Minibinder mutants against a (2Fe-2S) ferredoxin domain-containing protein

The target was a (2Fe-2S) ferredoxin domain-containing protein from Actinomycetes.

Target sequence: MTTSGIRPFRATRPCTLVVCRGCCCGDARKHPGTDHEGQLRRLREAAAASGGRIEVRTTDCLGPCGQANVIVVQPSTEARRRGARATWIGWALDDDALDDILEWAHAGGPGRAEPPATLALQTIPAPTGRR

Starting binder sequence: SIREAVRILKEAFAIWRETRDVERTARILARLGNPQFVKDFYRDVREGKFKESHDFLQFIKRVIRTIKANQ

Predicted starting complex, target first:
Amino acid sequence: MTTSGIRPFRATRPCTLVVCRGCCCGDARKHPGTDHEGQLRRLREAAAASGGRIEVRTTDCLGPCGQANVIVVQPSTEARRRGARATWIGWALDDDALDDILEWAHAGGPGRAEPPATLALQTIPAPTGRR
Amino acid sequence: SIREAVRILKEAFAIWRETRDVERTARILARLGNPQFVKDFYRDVREGKFKESHDFLQFIKRVIRTIKANQ
Repeated sequence: MTTSGIRPFRATRPCTLVVCRGCCCGDARKHPGTDHEGQLRRLREAAAASGGRIEVRTTDCLGPCGQANVIVVQPSTEARRRGARATWIGWALDDDALDDILEWAHAGGPGRAEPPATLALQTIPAPTGRR
Repeated sequence: SIREAVRILKEAFAIWRETRDVERTARILARLGNPQFVKDFYRDVREGKFKESHDFLQFIKRVIRTIKANQ
């Protein structure tokens, strides 16, 4: 501890869903057929019910507009320590995508479980420096 | 199998996103072994249904639902 002696609130993190809400993500003008607020609410409710196994946060992630909406599935601290890396999901615009992401996260996410096969359709490369 | 179908469809999605090449995409879709998928693809192209990448992804998800329903 190099500052005031405050312990981190979380020494370890669970599988974390980082939801892009910026630029073209969450934009009802760009994707009016998607309930963007309902998606975020659904993900937050699932995290709250997970007993600490899933976390959700938002960011101003700058993904290309052609890949909106973006969700990043981050491994737990334990899985990352063993070499697991985040998986970037594009076009998260429908319930099928959210079903796949939540199923994977409930099973432990990257490094702890294999994703549903259909989620591979929407996997995009991580931008350089955002692994 | 669903896994093989997903591999073919992921390739088709990548080629469509990168090139919008109708014939090349159709050749990849033909590998699914059901001529109706290729006919549906040509129809949807002709009708202008693939304006953005997610429109083609929705076509792909319909194909997967059809494959699952026929098993």

All structures and binding changes described here were predicted by a computational model rather than observed.

Our model suggested that leucine in place of Lys10, tyrosine in place of Phe13 and asparagine in place of Ile64 greatly hindered target recognition relative to the starting binder, the initial baseline. The original residues had rested against target Ala120, Trp91 and Thr118, respectively. The mutant could not be placed reliably on the target, so the responsible mutation was unclear.

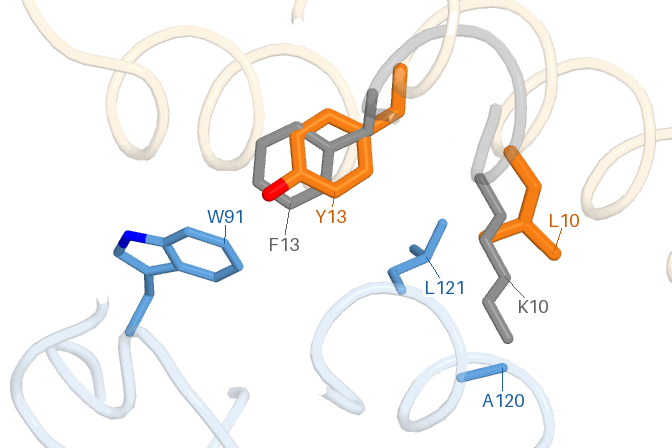
Leucine in place of Lys10 and tyrosine in place of Phe13, with old side chains gray, new ones orange, and target Trp91, Ala120 and Leu121 blue. Each close-up shows one of several predicted models, with close polar atoms joined by dashes; the text follows the consensus of the predictions, so the two can differ.

With the binder carrying serine in place of Leu9, alanine in place of Leu57 and glutamine in place of Lys61, the modelled complex appeared far less stable than the baseline. Leu57 had packed against target Trp91 and Gln122, and Lys61 had formed a salt bridge with target Asp94. Losing nonpolar bulk and charge may have hurt, but the mutant's binding geometry was uncertain.

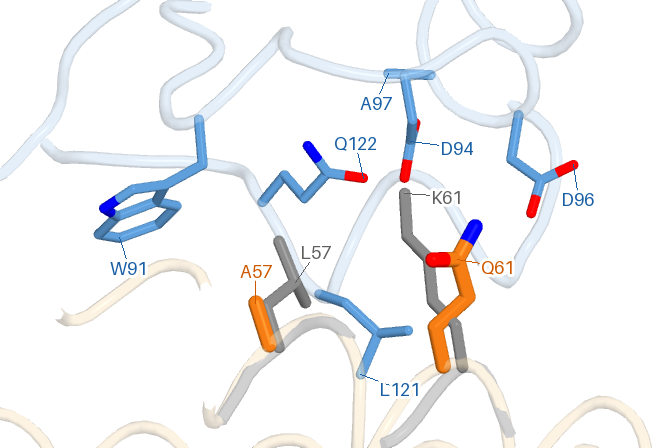
Glutamine in place of Lys61 and alanine in place of Leu57, overlaid on the baseline pose, with target Trp91, Asp94, Asp96 and Gln122.

The mutant with glutamate in place of Ser53 and alanine in place of Lys61 was compared with the baseline, and its predicted binding was far worse. No dependable pose emerged. Both mutations made the binder more negative, plausibly a poor match for target Asp94 and Asp96, which Lys61 had contacted.

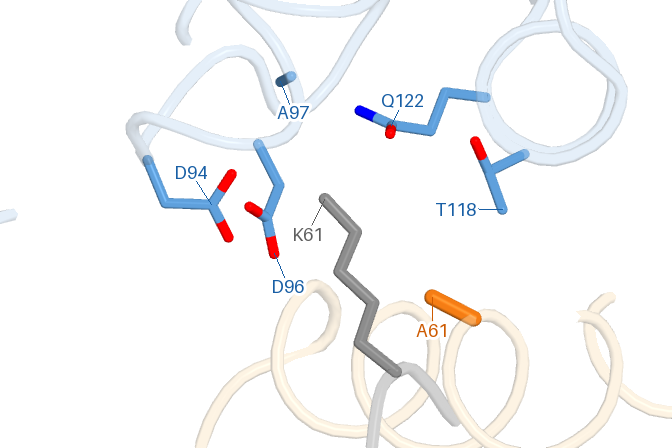
Alanine in place of Lys61, with target Asp94, Asp96 and Gln122.

Valine in place of Phe13, asparagine in place of His54 and phenylalanine in place of Leu57 were predicted to reduce affinity sharply from the baseline. Phe13 and Leu57 had both leaned on target Trp91, and His54 on target His31 and Leu93. The fit around the tryptophan may have suffered, though there was no trustworthy structure to check.

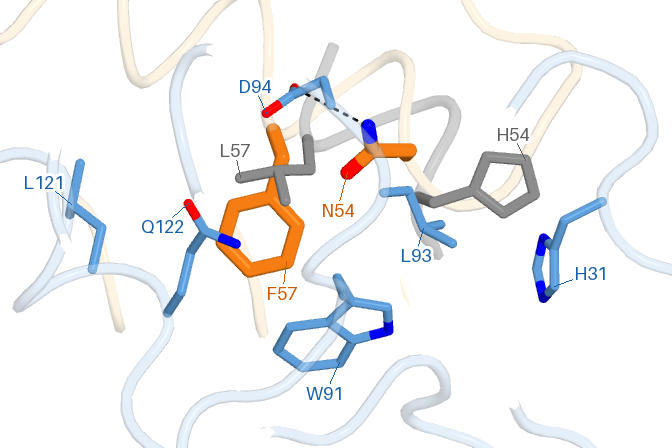
Phenylalanine in place of Leu57 and asparagine in place of His54, with target His31, Trp91, Leu93 and Gln122.

Given arginine in place of Lys10 and phenylalanine in place of His54, predicted binding rose, and this mutant became the baseline. Arg10 still touched target Ala120 and added hydrogen bonds to its backbone and to target Thr123, as suits a side chain with several donors. Phe54 laid a nonpolar ring against target Leu93 and touched target Asp94 instead of His31. Either mutation could have outweighed the contacts lost from binder Gln58 to target Asp94 and from binder Ile64 to target Thr118.

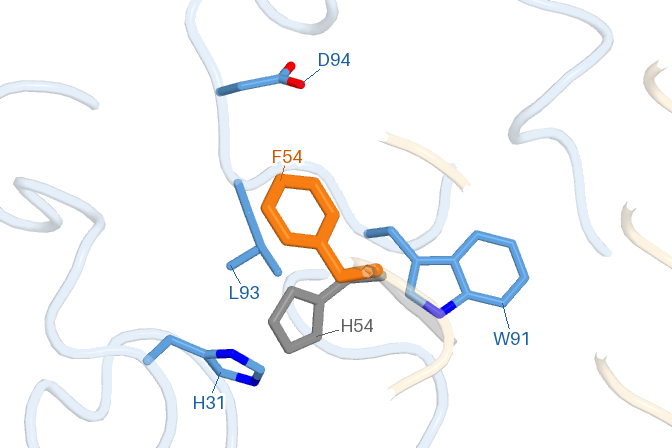
Phenylalanine in place of His54, with target His31, Trp91, Leu93 and Asp94.

The model suggested that glutamate in place of Val6, lysine in place of Arg10 and arginine in place of Lys68 severely hindered recognition. Val6 had covered target Ala117, Thr118 and Leu121, whereas Glu6 reached only the alanine. Lys10 lacked the hydrogen bond to target Ala120, and binder position 68 remained peripheral. A carboxylate probably suited this largely nonpolar patch poorly.

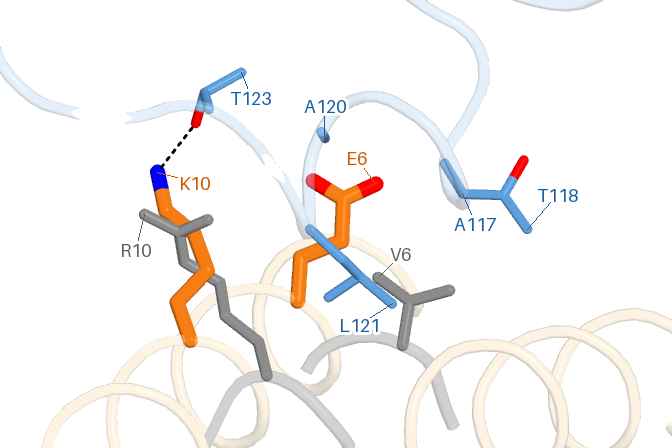
Lysine in place of Arg10 and glutamate in place of Val6, with target Ala117, Ala120, Leu121 and Thr123.

With threonine in place of Glu52, isoleucine in place of Val63 and methionine in place of Lys68, the modelled complex appeared far more stable than the baseline, and all three mutations were carried forward. Direct contacts did not explain this: Thr52 and Ile63 made no lasting ones, and Met68 only grazed target Ala117. Elsewhere, binder Leu9, Arg10 and Leu57 closed onto target Leu121 as binder Val6 left it, and binder Lys61 lost its salt bridge to target Asp94. The binder may have settled more snugly around the target leucine.

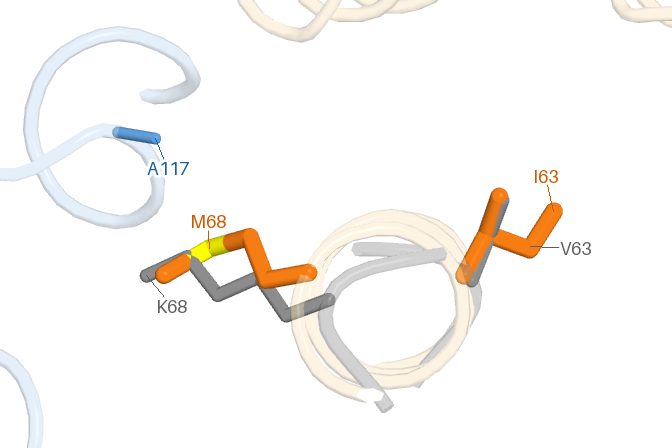
Methionine in place of Lys68 and isoleucine in place of Val63, with the old binder overlaid on the new pose beside target Ala117.

The mutant with methionine in place of Val6 and leucine in place of Phe54 was set against this new baseline, and its computed binding was judged worse. Met6 extended beyond target Ala117 to Ala120 and Leu121, while Leu54 kept target Leu93 but lost Asp94. The extra reach apparently did not make up for the missing ring, or was itself unhelpful.

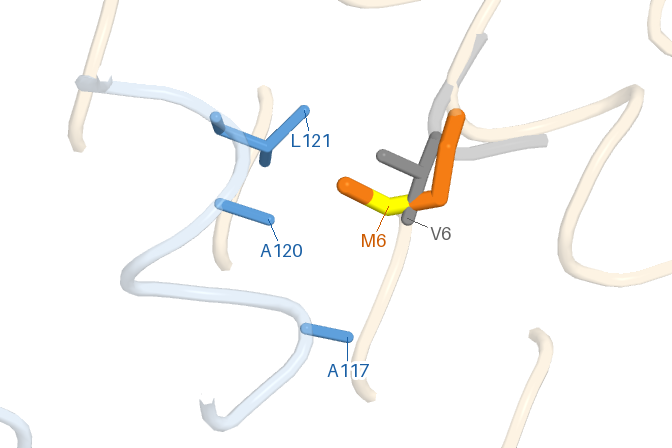
Methionine in place of Val6, with target Ala117, Ala120 and Leu121.

Serine in place of Phe54, lysine in place of Leu57 and leucine in place of Ile64 were predicted to reduce affinity greatly. Ser54 scarcely reached target Leu93 and Asp94. Lys57 left target Trp91 and Leu121 for a salt bridge with Asp94, while Leu64 kept the old contacts and added target Ala117. New charge pairing seemed a poor substitute for nonpolar packing.

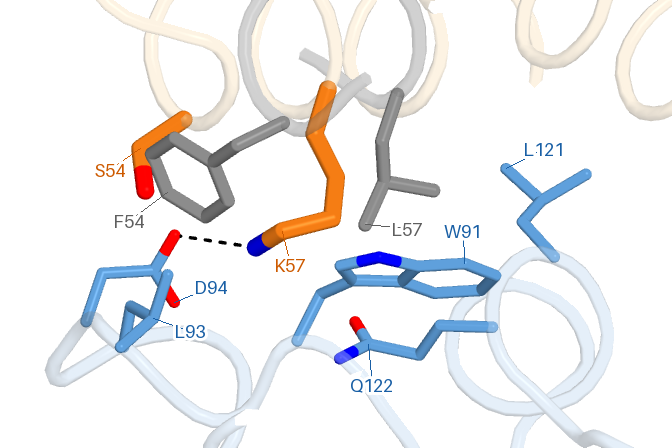
Lysine in place of Leu57 and serine in place of Phe54, with target Trp91, Leu93, Asp94 and Leu121.

Given methionine in place of Ile2, isoleucine in place of Lys61 and lysine in place of Arg65, predicted binding dropped. Met2 gained contact with target Ala117, and Lys65 preserved the salt bridge to target Asp96. The likeliest cost was Ile61, which lost lysine's packing against target Thr118 and had no amine to hydrogen-bond with target Gln122.

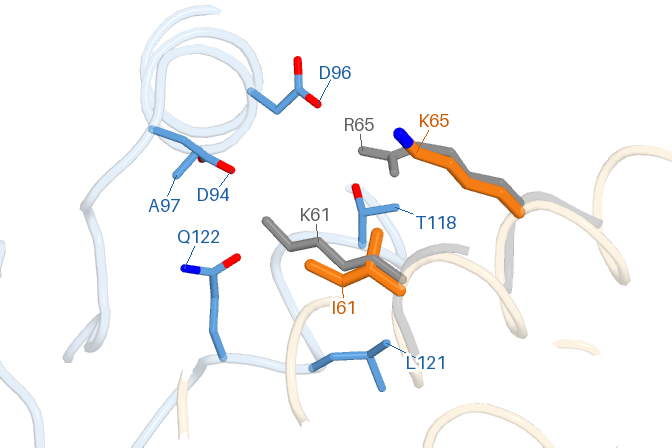
Isoleucine in place of Lys61 and lysine in place of Arg65, with target Asp96, Thr118 and Gln122.

Our model suggested that valine in place of Arg17 and lysine in place of Leu57 strongly hindered recognition. The short Val17 no longer reached target Trp91. Lys57 this time retained leucine's contacts and hydrogen-bonded to the backbone of target Leu121, but holding a charge among nonpolar groups was probably costly.

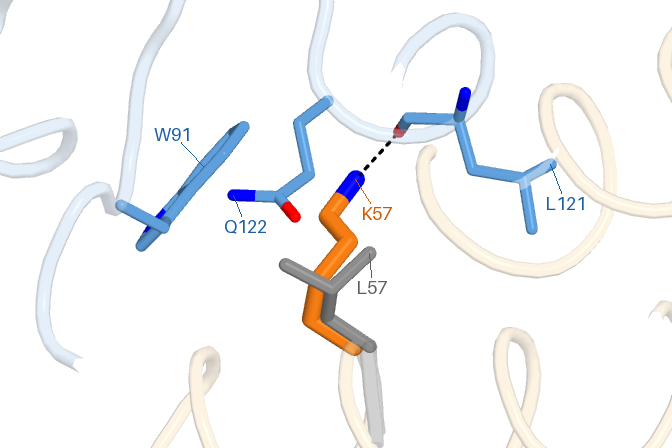
Lysine in place of Leu57, with target Trp91, Leu121 and Gln122.

With the binder carrying phenylalanine in place of Val6 and lysine in place of Gln58, the computed complex appeared much less stable than the baseline. Phe6 reached target Leu121, but binder Leu9, Arg10 and Leu57 all came away from it, suggesting that the ring crowded them out. Lys58, despite its complementary charge, only brushed target Asp94, where glutamine had made a hydrogen bond.

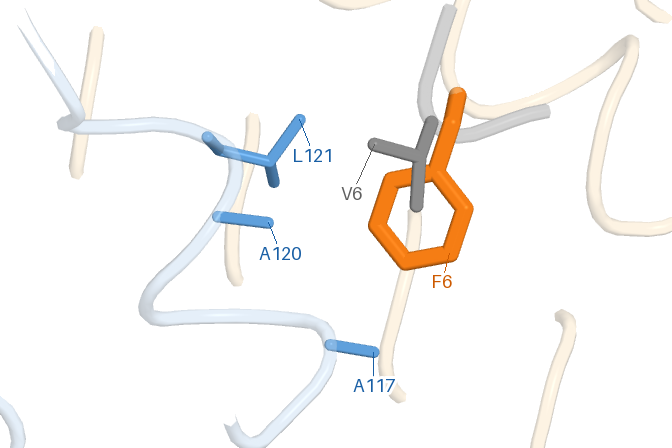
Phenylalanine in place of Val6, with target Ala117, Ala120 and Leu121.

The mutant with arginine in place of Leu9, tyrosine in place of Phe54 and threonine in place of Ile64 was assessed against the baseline, and its predicted binding was far worse. Tyr54 touched target Trp91 and hydrogen-bonded to target Asp94. However, Arg9 largely lost contact with target Leu121, and Thr64 brought a hydroxyl to the same patch. More polar surroundings for that leucine may have outweighed the new bond.

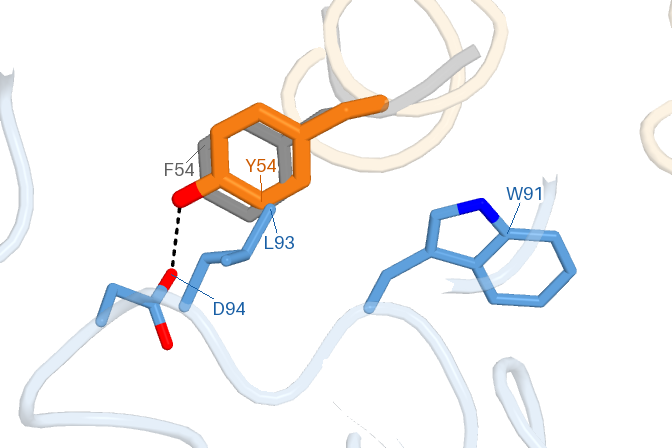
Tyrosine in place of Phe54, with target Trp91, Leu93 and Asp94.

Lysine in place of Arg10 and glutamate in place of Thr52 were predicted to roughly preserve affinity, and the baseline was kept. Lys10 held onto target Leu121 and Thr123 without bonding to the Ala120 backbone, and Glu52 had no steady target partner. Unless their effects cancelled, these reversions pointed to binder Phe54, and to Ile63 or Met68, as likelier sources of the earlier gains.

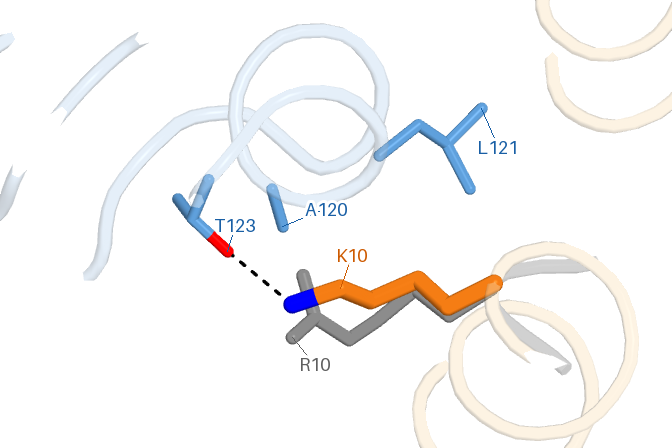
Lysine in place of Arg10, with target Ala120, Leu121 and Thr123.

Given asparagine in place of Phe13, tryptophan in place of Ser53 and asparagine in place of Ile60, expected binding fell steeply. Trp53 touched target Trp91 as serine had, but Asn13 lost that contact and Asn60 hardly met target Leu121. Small polar amides presumably could not replace the hydrophobic cover on these two target residues.

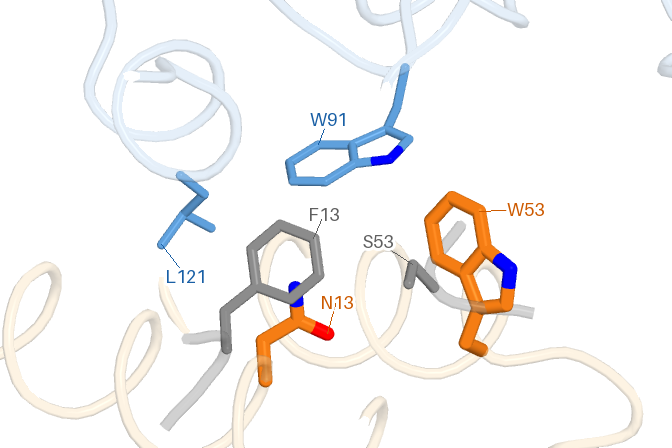
Asparagine in place of Phe13 and tryptophan in place of Ser53, with target Trp91 and Leu121.

The model suggested that glutamate in place of Pro35 and glycine in place of Asp44 left recognition about the same, so neither was adopted. Both positions lay in the binder's third helix and made no persistent target contact before or after, which probably explained the tolerance.

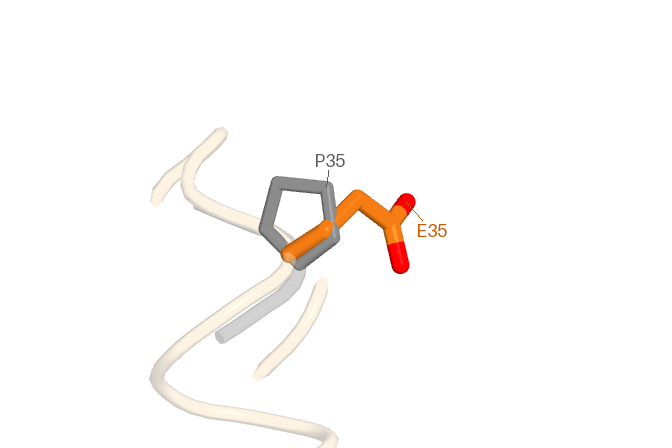
Glutamate in place of Pro35, with no target residue near enough to draw.

With lysine in place of Arg20 and glutamate in place of Pro35, the modelled complex appeared about as stable as the baseline, which was retained. Binder position 20 sat in a loop and kept its positive charge, and neither the old nor the new residues steadily engaged the target.

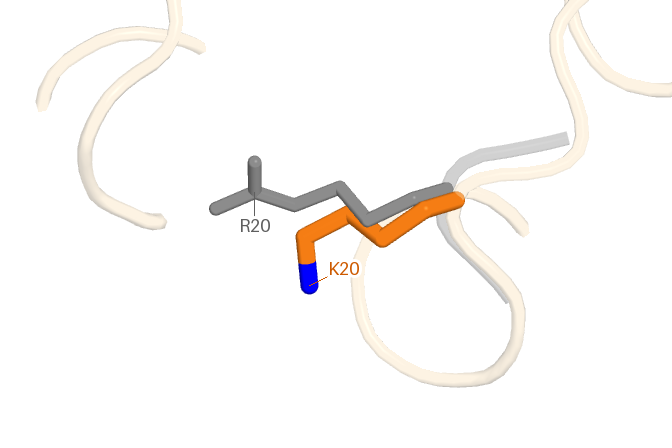
Lysine in place of Arg20, with no target residue close enough to show.

Isoleucine in place of Arg10 and proline in place of Phe54 were predicted to reduce affinity far below the baseline. Ile10 lay against target Ala120 and Leu121 but lost arginine's hydrogen bonds. Pro54 touched target Trp91 and Leu93, yet may have shifted the binder's fourth helix, whose Lys61 and Arg65 both lost contact with target Thr118.

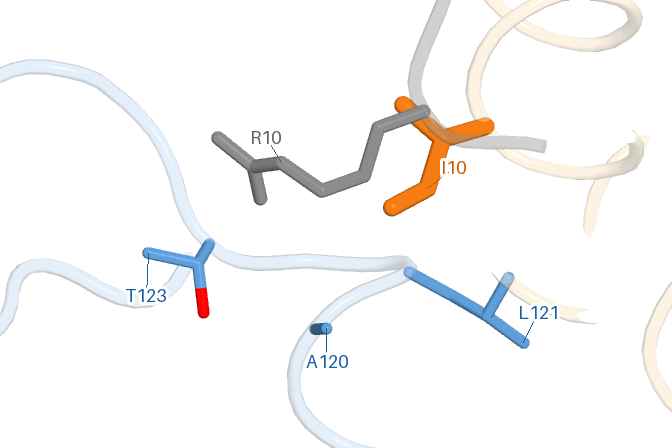
Isoleucine in place of Arg10, with target Ala120, Leu121 and Thr123.

The best design overall was the seventh mutant, which differed from the starting binder by Arg10, Thr52, Phe54, Ile63 and Met68. Its predicted binding was far better than the start's, and its interface was modelled with confidence.

Final binder sequence: SIREAVRILREAFAIWRETRDVERTARILARLGNPQFVKDFYRDVREGKFKTSFDFLQFIKRIIRTIMANQ

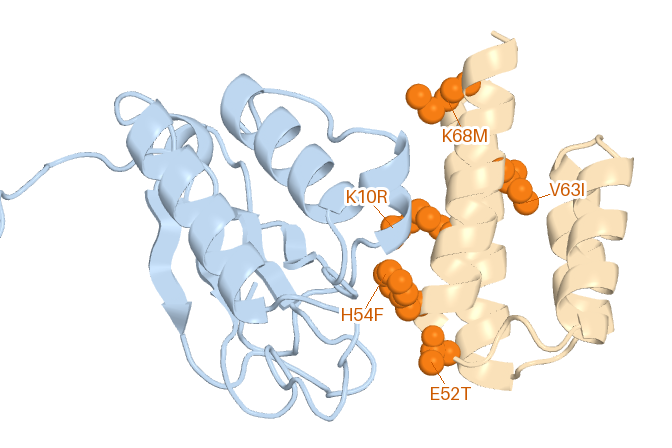
The whole final complex, with the target pale blue, the binder pale orange and side chains that differ from the start as orange spheres.

Because mutations always came in groups, preferences at single positions remained inferences. The predictions favored close, mostly hydrophobic packing from the binder's first and fourth helices. Binder Leu9, Leu57, Ile60 and Ile64 surrounded target Leu121, while binder Phe13, Arg17, Ser53 and Leu57 covered target Trp91. Phenylalanine was favored at binder position 54, against target Leu93, and a small nonpolar valine at position 6, against target Ala117. Among polar contacts, the predictions favored arginine or lysine at binder position 10 for target Thr123, glutamine at 58 for target Asp94, lysine at 61 for target Gln122, and a positive side chain at 65 for target Asp96.

The predictions argued against charge or bulk at binder position 6, polar replacements at 9, 13, 57, 60 and 64, and shorter side chains at 17, 54 and 61. Mutants that gained a salt bridge or hydrogen bond while giving up packing around target Trp91 or Leu121 were repeatedly predicted to bind far worse.